# Swapping interface residues in a nanobody against a thioesterase domain-containing protein

The target was a thioesterase domain-containing protein: MNAEYPHWQTVPLRWKDNDVYGHVNNVVHYSVMDTVINTWLIERGRLDIETGEVIGLCVESQCKYHASVSFPGELEVGLRVGHLGRSSVRYEVGMYSKETVIAEGHFVHVFVDRESRRPVPVEGLLRSALEELRTGLG

The starting nanobody, numbered sequentially along its chain, was: QVQLVESGGGLVRPGGSLRLSCAASGSIFELLYLGWYRQAPGKQRELVARIAPSGWTQYADSVKGRFTISRDNAKNAVYLQMNSLKPEDTAVYYCNAIEIGDDVHFYWGQGTQVTVSS

Every structure and effect described here was predicted, and none was measured.

1. The first design combined Y33D in the nanobody's CDR1 with I100V in CDR3. Y33 had rested against target V59 and E60 and hydrogen-bonded to E60, while I100 had touched target V110. The pair ranked lower than the starting nanobody, which remained the template. No reliable binding arrangement emerged. Both swaps shortened a contacting side chain, and the aspartate may have been repelled by target E60, but their effects could not be separated.

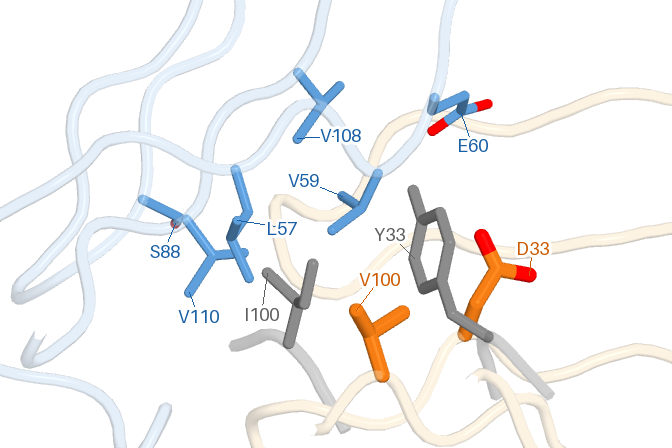
Y33D and I100V near target V59, E60 and V110, with old side chains in gray, new ones in orange and target residues in blue. The close-ups each come from a single predicted structure, whose polar contacts are dashed; the discussion ignores those that don't recur across predictions.

2. D103Y replaced a CDR3 aspartate that had formed a salt bridge with target R86. Predicted binding was reduced, and the tyrosine's contacts were uncertain. A neutral ring cannot supply the negative charge that complements an arginine, so the loss of that pairing was the likely cause.

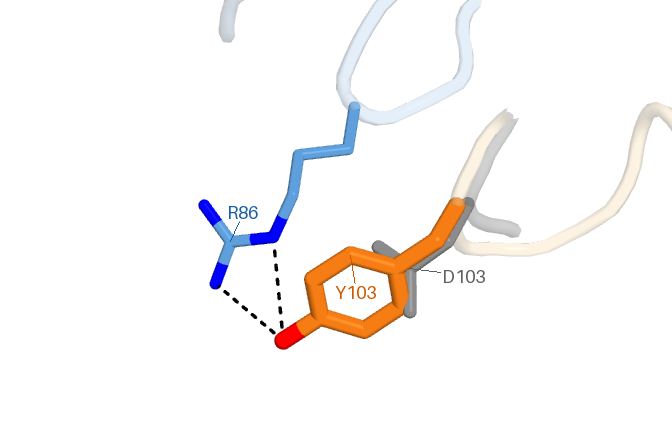
D103Y beside target R86.

3. Y33L put leucine in place of the tyrosine that lay against target V59 and E60. This design was predicted to bind more weakly, and it could not be placed on the target with confidence. Leucine is hydrophobic but has neither a flat ring nor a hydroxyl, which suggested that the tyrosine's shape, its hydrogen bond to target E60, or both mattered.

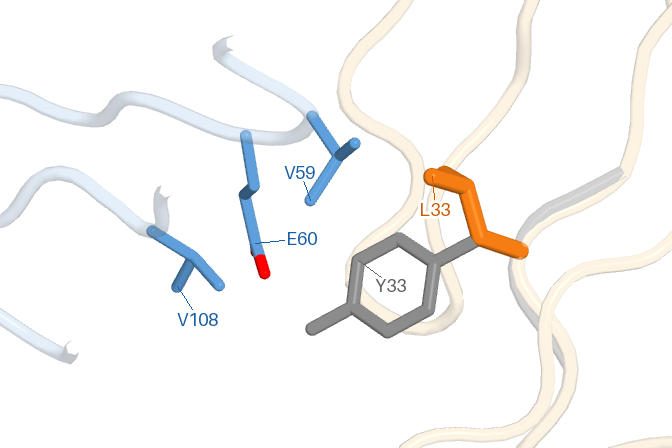
Y33L overlaid on the template's pose, near target V59, E60 and V108.

4. R50F in CDR2 was paired with D103Y. R50 had touched target V59 and hydrogen-bonded to the backbone of target C58, and D103 had paired with target R86. Together the swaps were expected to hurt. The modelled complex was too uncertain to interpret, and since D103Y had already ranked lower alone, the result said little about phenylalanine at position 50.

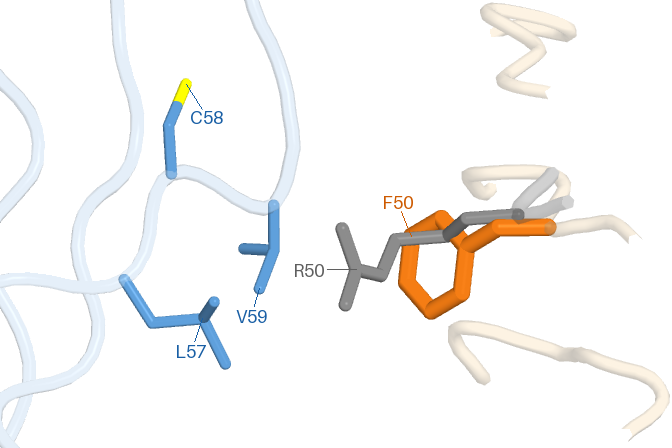
R50F near target L57, C58 and V59.

5. G101D added an acidic side chain to CDR3, where the glycine had only grazed target H83. The swap was predicted to be neutral, and the template kept its glycine. The aspartate found no lasting partner on the target, which probably explained why it made so little difference.

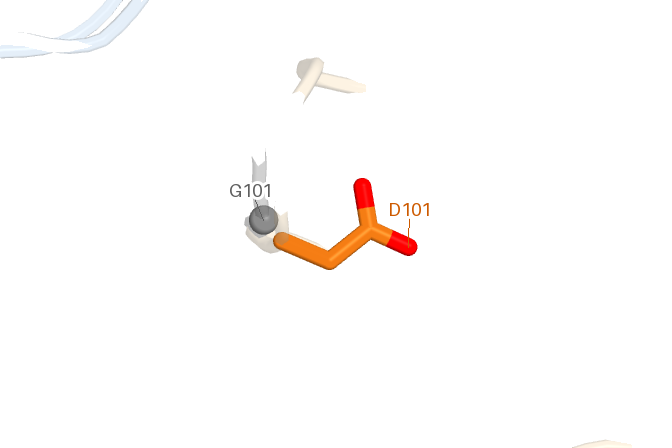
G101D, with no target residue close enough to be drawn.

6. W56Y exchanged one aromatic residue for another in CDR2. The tryptophan had lain across target V59, E60 and S61, with a hydrogen bond to the backbone of S61. Predicted binding was essentially unchanged, so W56 stayed. The tyrosine touched target E60 and S61 and hydrogen-bonded to S61, but no longer reached V59. Nearby, nanobody Q58 gained a hydrogen bond to the backbone of target C58. A smaller ring with a hydrogen-bond donor seemed an adequate substitute, perhaps helped by that new bond.

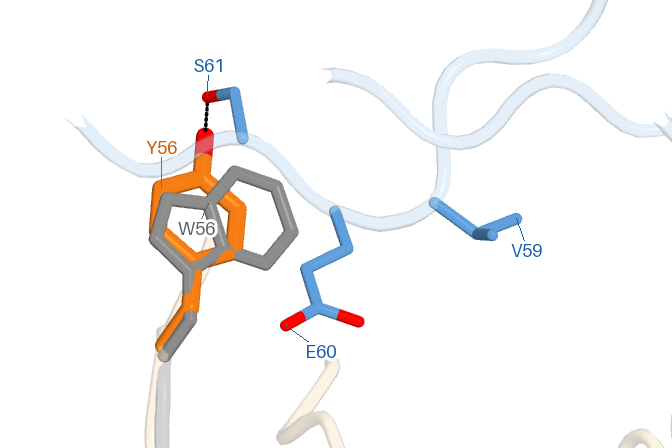
W56Y alongside target V59, E60 and S61.

7. D103V and F106Y both altered CDR3. D103 had made the salt bridge to target R86, and F106 had nestled against target L57, V110 and P119. The design ranked lower and gave no dependable picture of the interface. Losing the charge pair was a plausible reason, although adding a hydroxyl near nonpolar target residues could also have contributed.

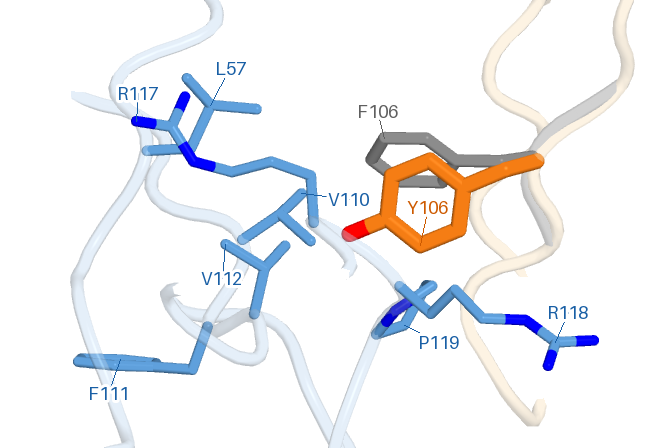
F106Y overlaid on the template's pose, near target L57, V110 and P119.

8. W56N and D103W removed a tryptophan from CDR2 and introduced one in CDR3. The old residues had contacted the target's V59 to S61 stretch and R86, respectively. The combination was predicted to be deleterious. Its contacts could not be assigned, but it gave up both a broad ring and the charge facing target R86, and either loss might have been responsible.

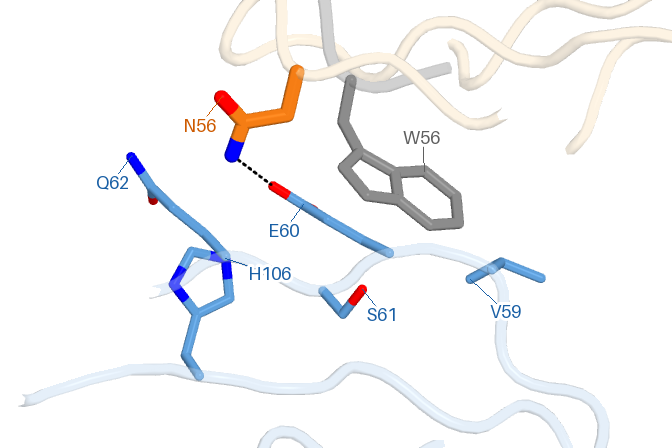
W56N near target V59, E60, S61 and Q62.

9. S54N lengthened a CDR2 side chain that had hydrogen-bonded to target E60 and Q62. The design was predicted to bind more tightly and became the new template. Asparagine kept a hydrogen bond to target E60 and also pressed against that residue. The bond to target Q62 disappeared, as did the one between nanobody W56 and the backbone of target S61. A closer fit against the glutamate may have outweighed those losses.

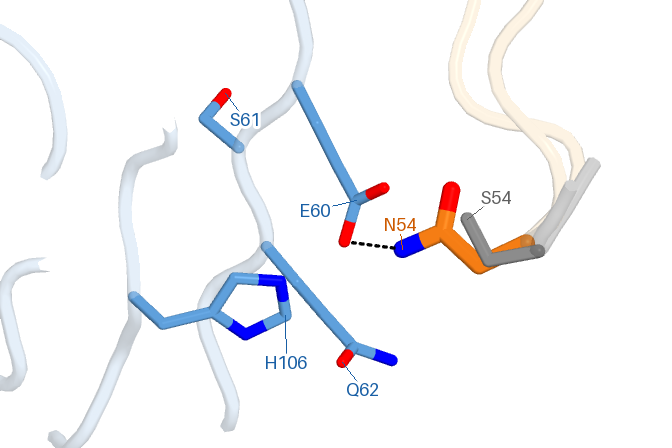
S54N beside target E60, S61 and Q62.

10. L31D in CDR1 came with I98M in CDR3. L31 had made no consistent contact with the target, and I98 had only brushed target V59. Predicted binding improved, and both swaps entered the template. The longer, flexible methionine settled against target V59, while D31 still had no steady partner. Nanobody R50 lost its hydrogen bond to target C58, and nanobody F106 lost contact with target V110. Better coverage of the valine was a reasonable explanation, though an indirect contribution from L31D could not be excluded.

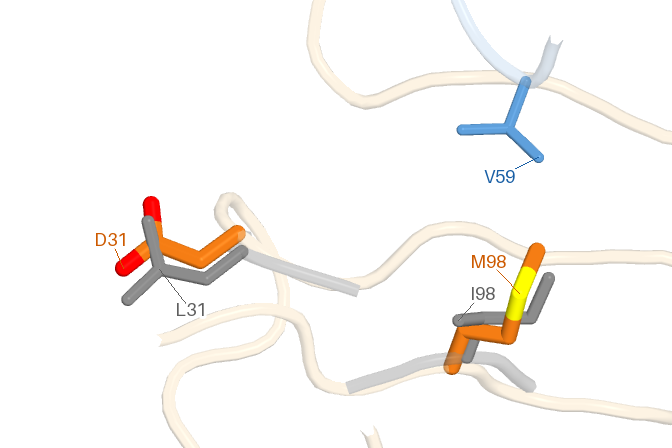
I98M and L31D, shown with target V59.

11. M98Y and F106Q changed the methionine resting on target V59 and the phenylalanine resting on target P119. This design ranked far lower than the template, with no convincing placement on the target. A rigid tyrosine may have fitted poorly where methionine could bend, or polar glutamine may have been a poor partner for the proline ring.

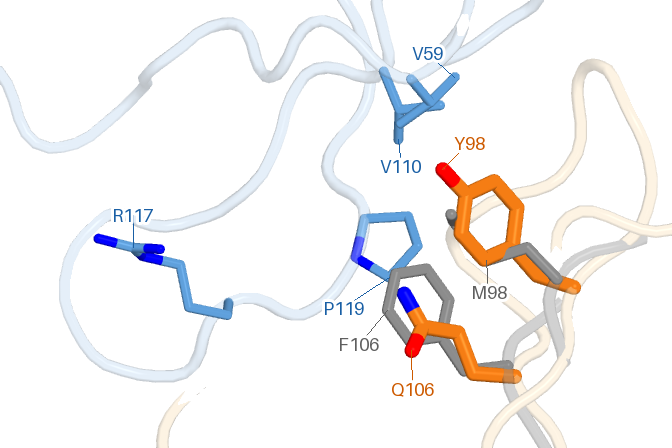
M98Y and F106Q overlaid on the template's pose, near target V59, V110, R117 and P119.

12. N54T was combined with D102N. In this template, N54 had touched target E60 and hydrogen-bonded to the backbone of target S61, while the backbone of D102 had bonded to that of target R86. Predicted binding was sharply reduced. Threonine hardly reached target E60, and nanobody W56 lost its contact with target C58. N102 preserved the backbone bond, which needs no particular side chain. The contacts pointed to a looser fit in CDR2, but removing a negative charge near target H83 and R86 might also have mattered.

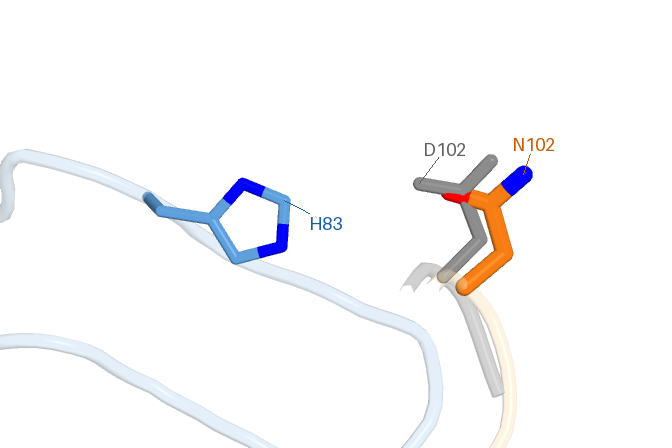
D102N near target H83.

13. W56F and V104F introduced phenylalanine into both CDR2 and CDR3. W56 had stretched along target C58 to S61 and hydrogen-bonded to S61, and V104 had sat among target S87, V110 and P119. The design was predicted to bind much more weakly, and its binding geometry was unresolved. Unlike tryptophan or tyrosine, phenylalanine offered no side-chain hydrogen-bond donor at position 56, and it may have been too bulky at 104. Either could have accounted for the drop.

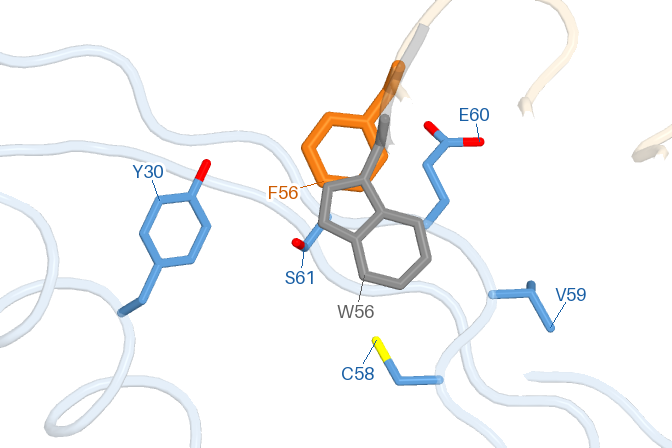
W56F near target C58, V59, E60 and S61.

14. R50L and F106M replaced an arginine that by now only leaned on target V59 and a phenylalanine that touched target P119. The pair was predicted to be beneficial and was carried into the template. Leucine and methionine kept those same partners. The new contacts appeared elsewhere: the backbone of nanobody G101 hydrogen-bonded to target S88, and nanobody D102 to target H83. Leucine may have suited the nonpolar valine better, and the swaps may have let CDR3 settle differently, but neither was tested alone.

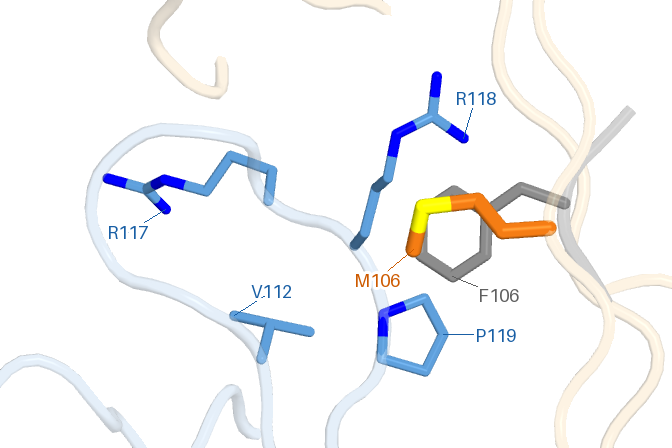
F106M near target V112, R117, R118 and P119.

15. L50R and N54S restored two starting residues in CDR2, where L50 had contacted target V59 and N54 had contacted target E60. The design ranked lower, so the template stood. Arginine touched target V59 and regained its hydrogen bond to the backbone of target C58. Serine hydrogen-bonded to target E60 but lacked the asparagine's packing. This suggested that fit at these positions counted for more than the recovered hydrogen bonds, though each swap's share was unknown.

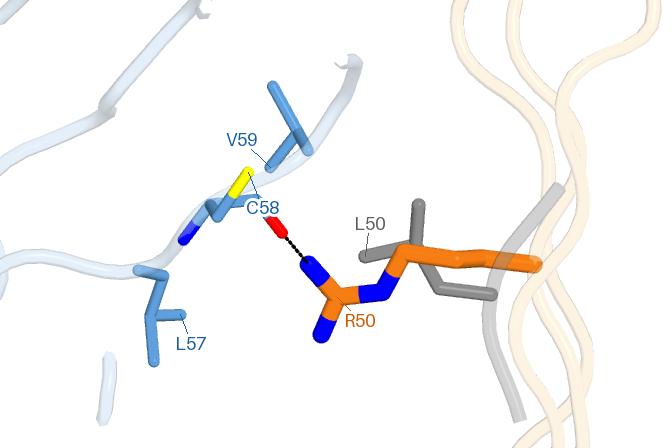
L50R near target L57, C58 and V59.

The best design overall was design 14, which carried L31D, R50L, S54N, I98M and F106M. It ranked far higher than the starting nanobody, and its interface was predicted with confidence.

Its sequence was: QVQLVESGGGLVRPGGSLRLSCAASGSIFEDLYLGWYRQAPGKQRELVALIAPNGWTQYADSVKGRFTISRDNAKNAVYLQMNSLKPEDTAVYYCNAMEIGDDVHMYWGQGTQVTVSS

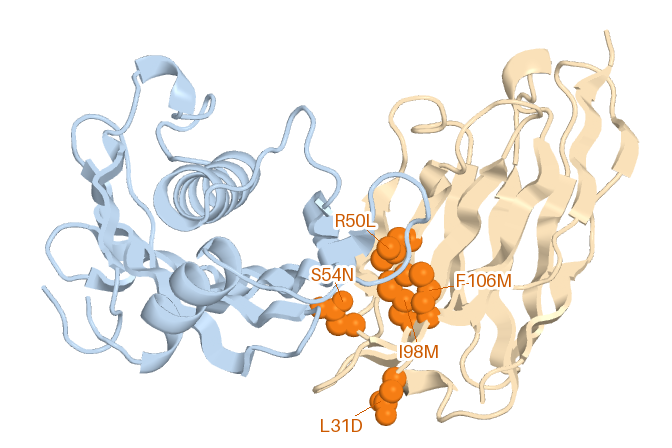
The whole final complex, with the target in pale blue, the nanobody in pale orange and the side chains that differ from the start as orange spheres.

Taken together, the predictions favored a binder that closely covered the target strand from C58 to S61. On the nanobody, that meant tyrosine at 33 and an aromatic hydrogen-bond donor at 56, where tryptophan and tyrosine performed similarly. Asparagine at 54, lying against target E60, was the only swap predicted to help when tested alone. Nonpolar L50 and M98 covered target V59, although each arrived with a second swap.

Along the rest of CDR3, the predictions favored aliphatic side chains: I100 and V104 against target V110, and V104 and M106 against target P119. They also favored aspartate at 103 opposite target R86, as every design that removed it ranked lower. Nanobody G101 and D102 supplied hydrogen bonds to target H83, R86 and S88. Framework residues Y37 and Q44 met target R117 and E115, respectively, but were never varied.

The clearest changes to avoid were removing the charge at 103 and trading the tyrosine at 33 for a smaller, nonaromatic residue. The pairs M98Y with F106Q, N54T with D102N, and W56F with V104F brought the largest predicted losses, though no single swap could be blamed.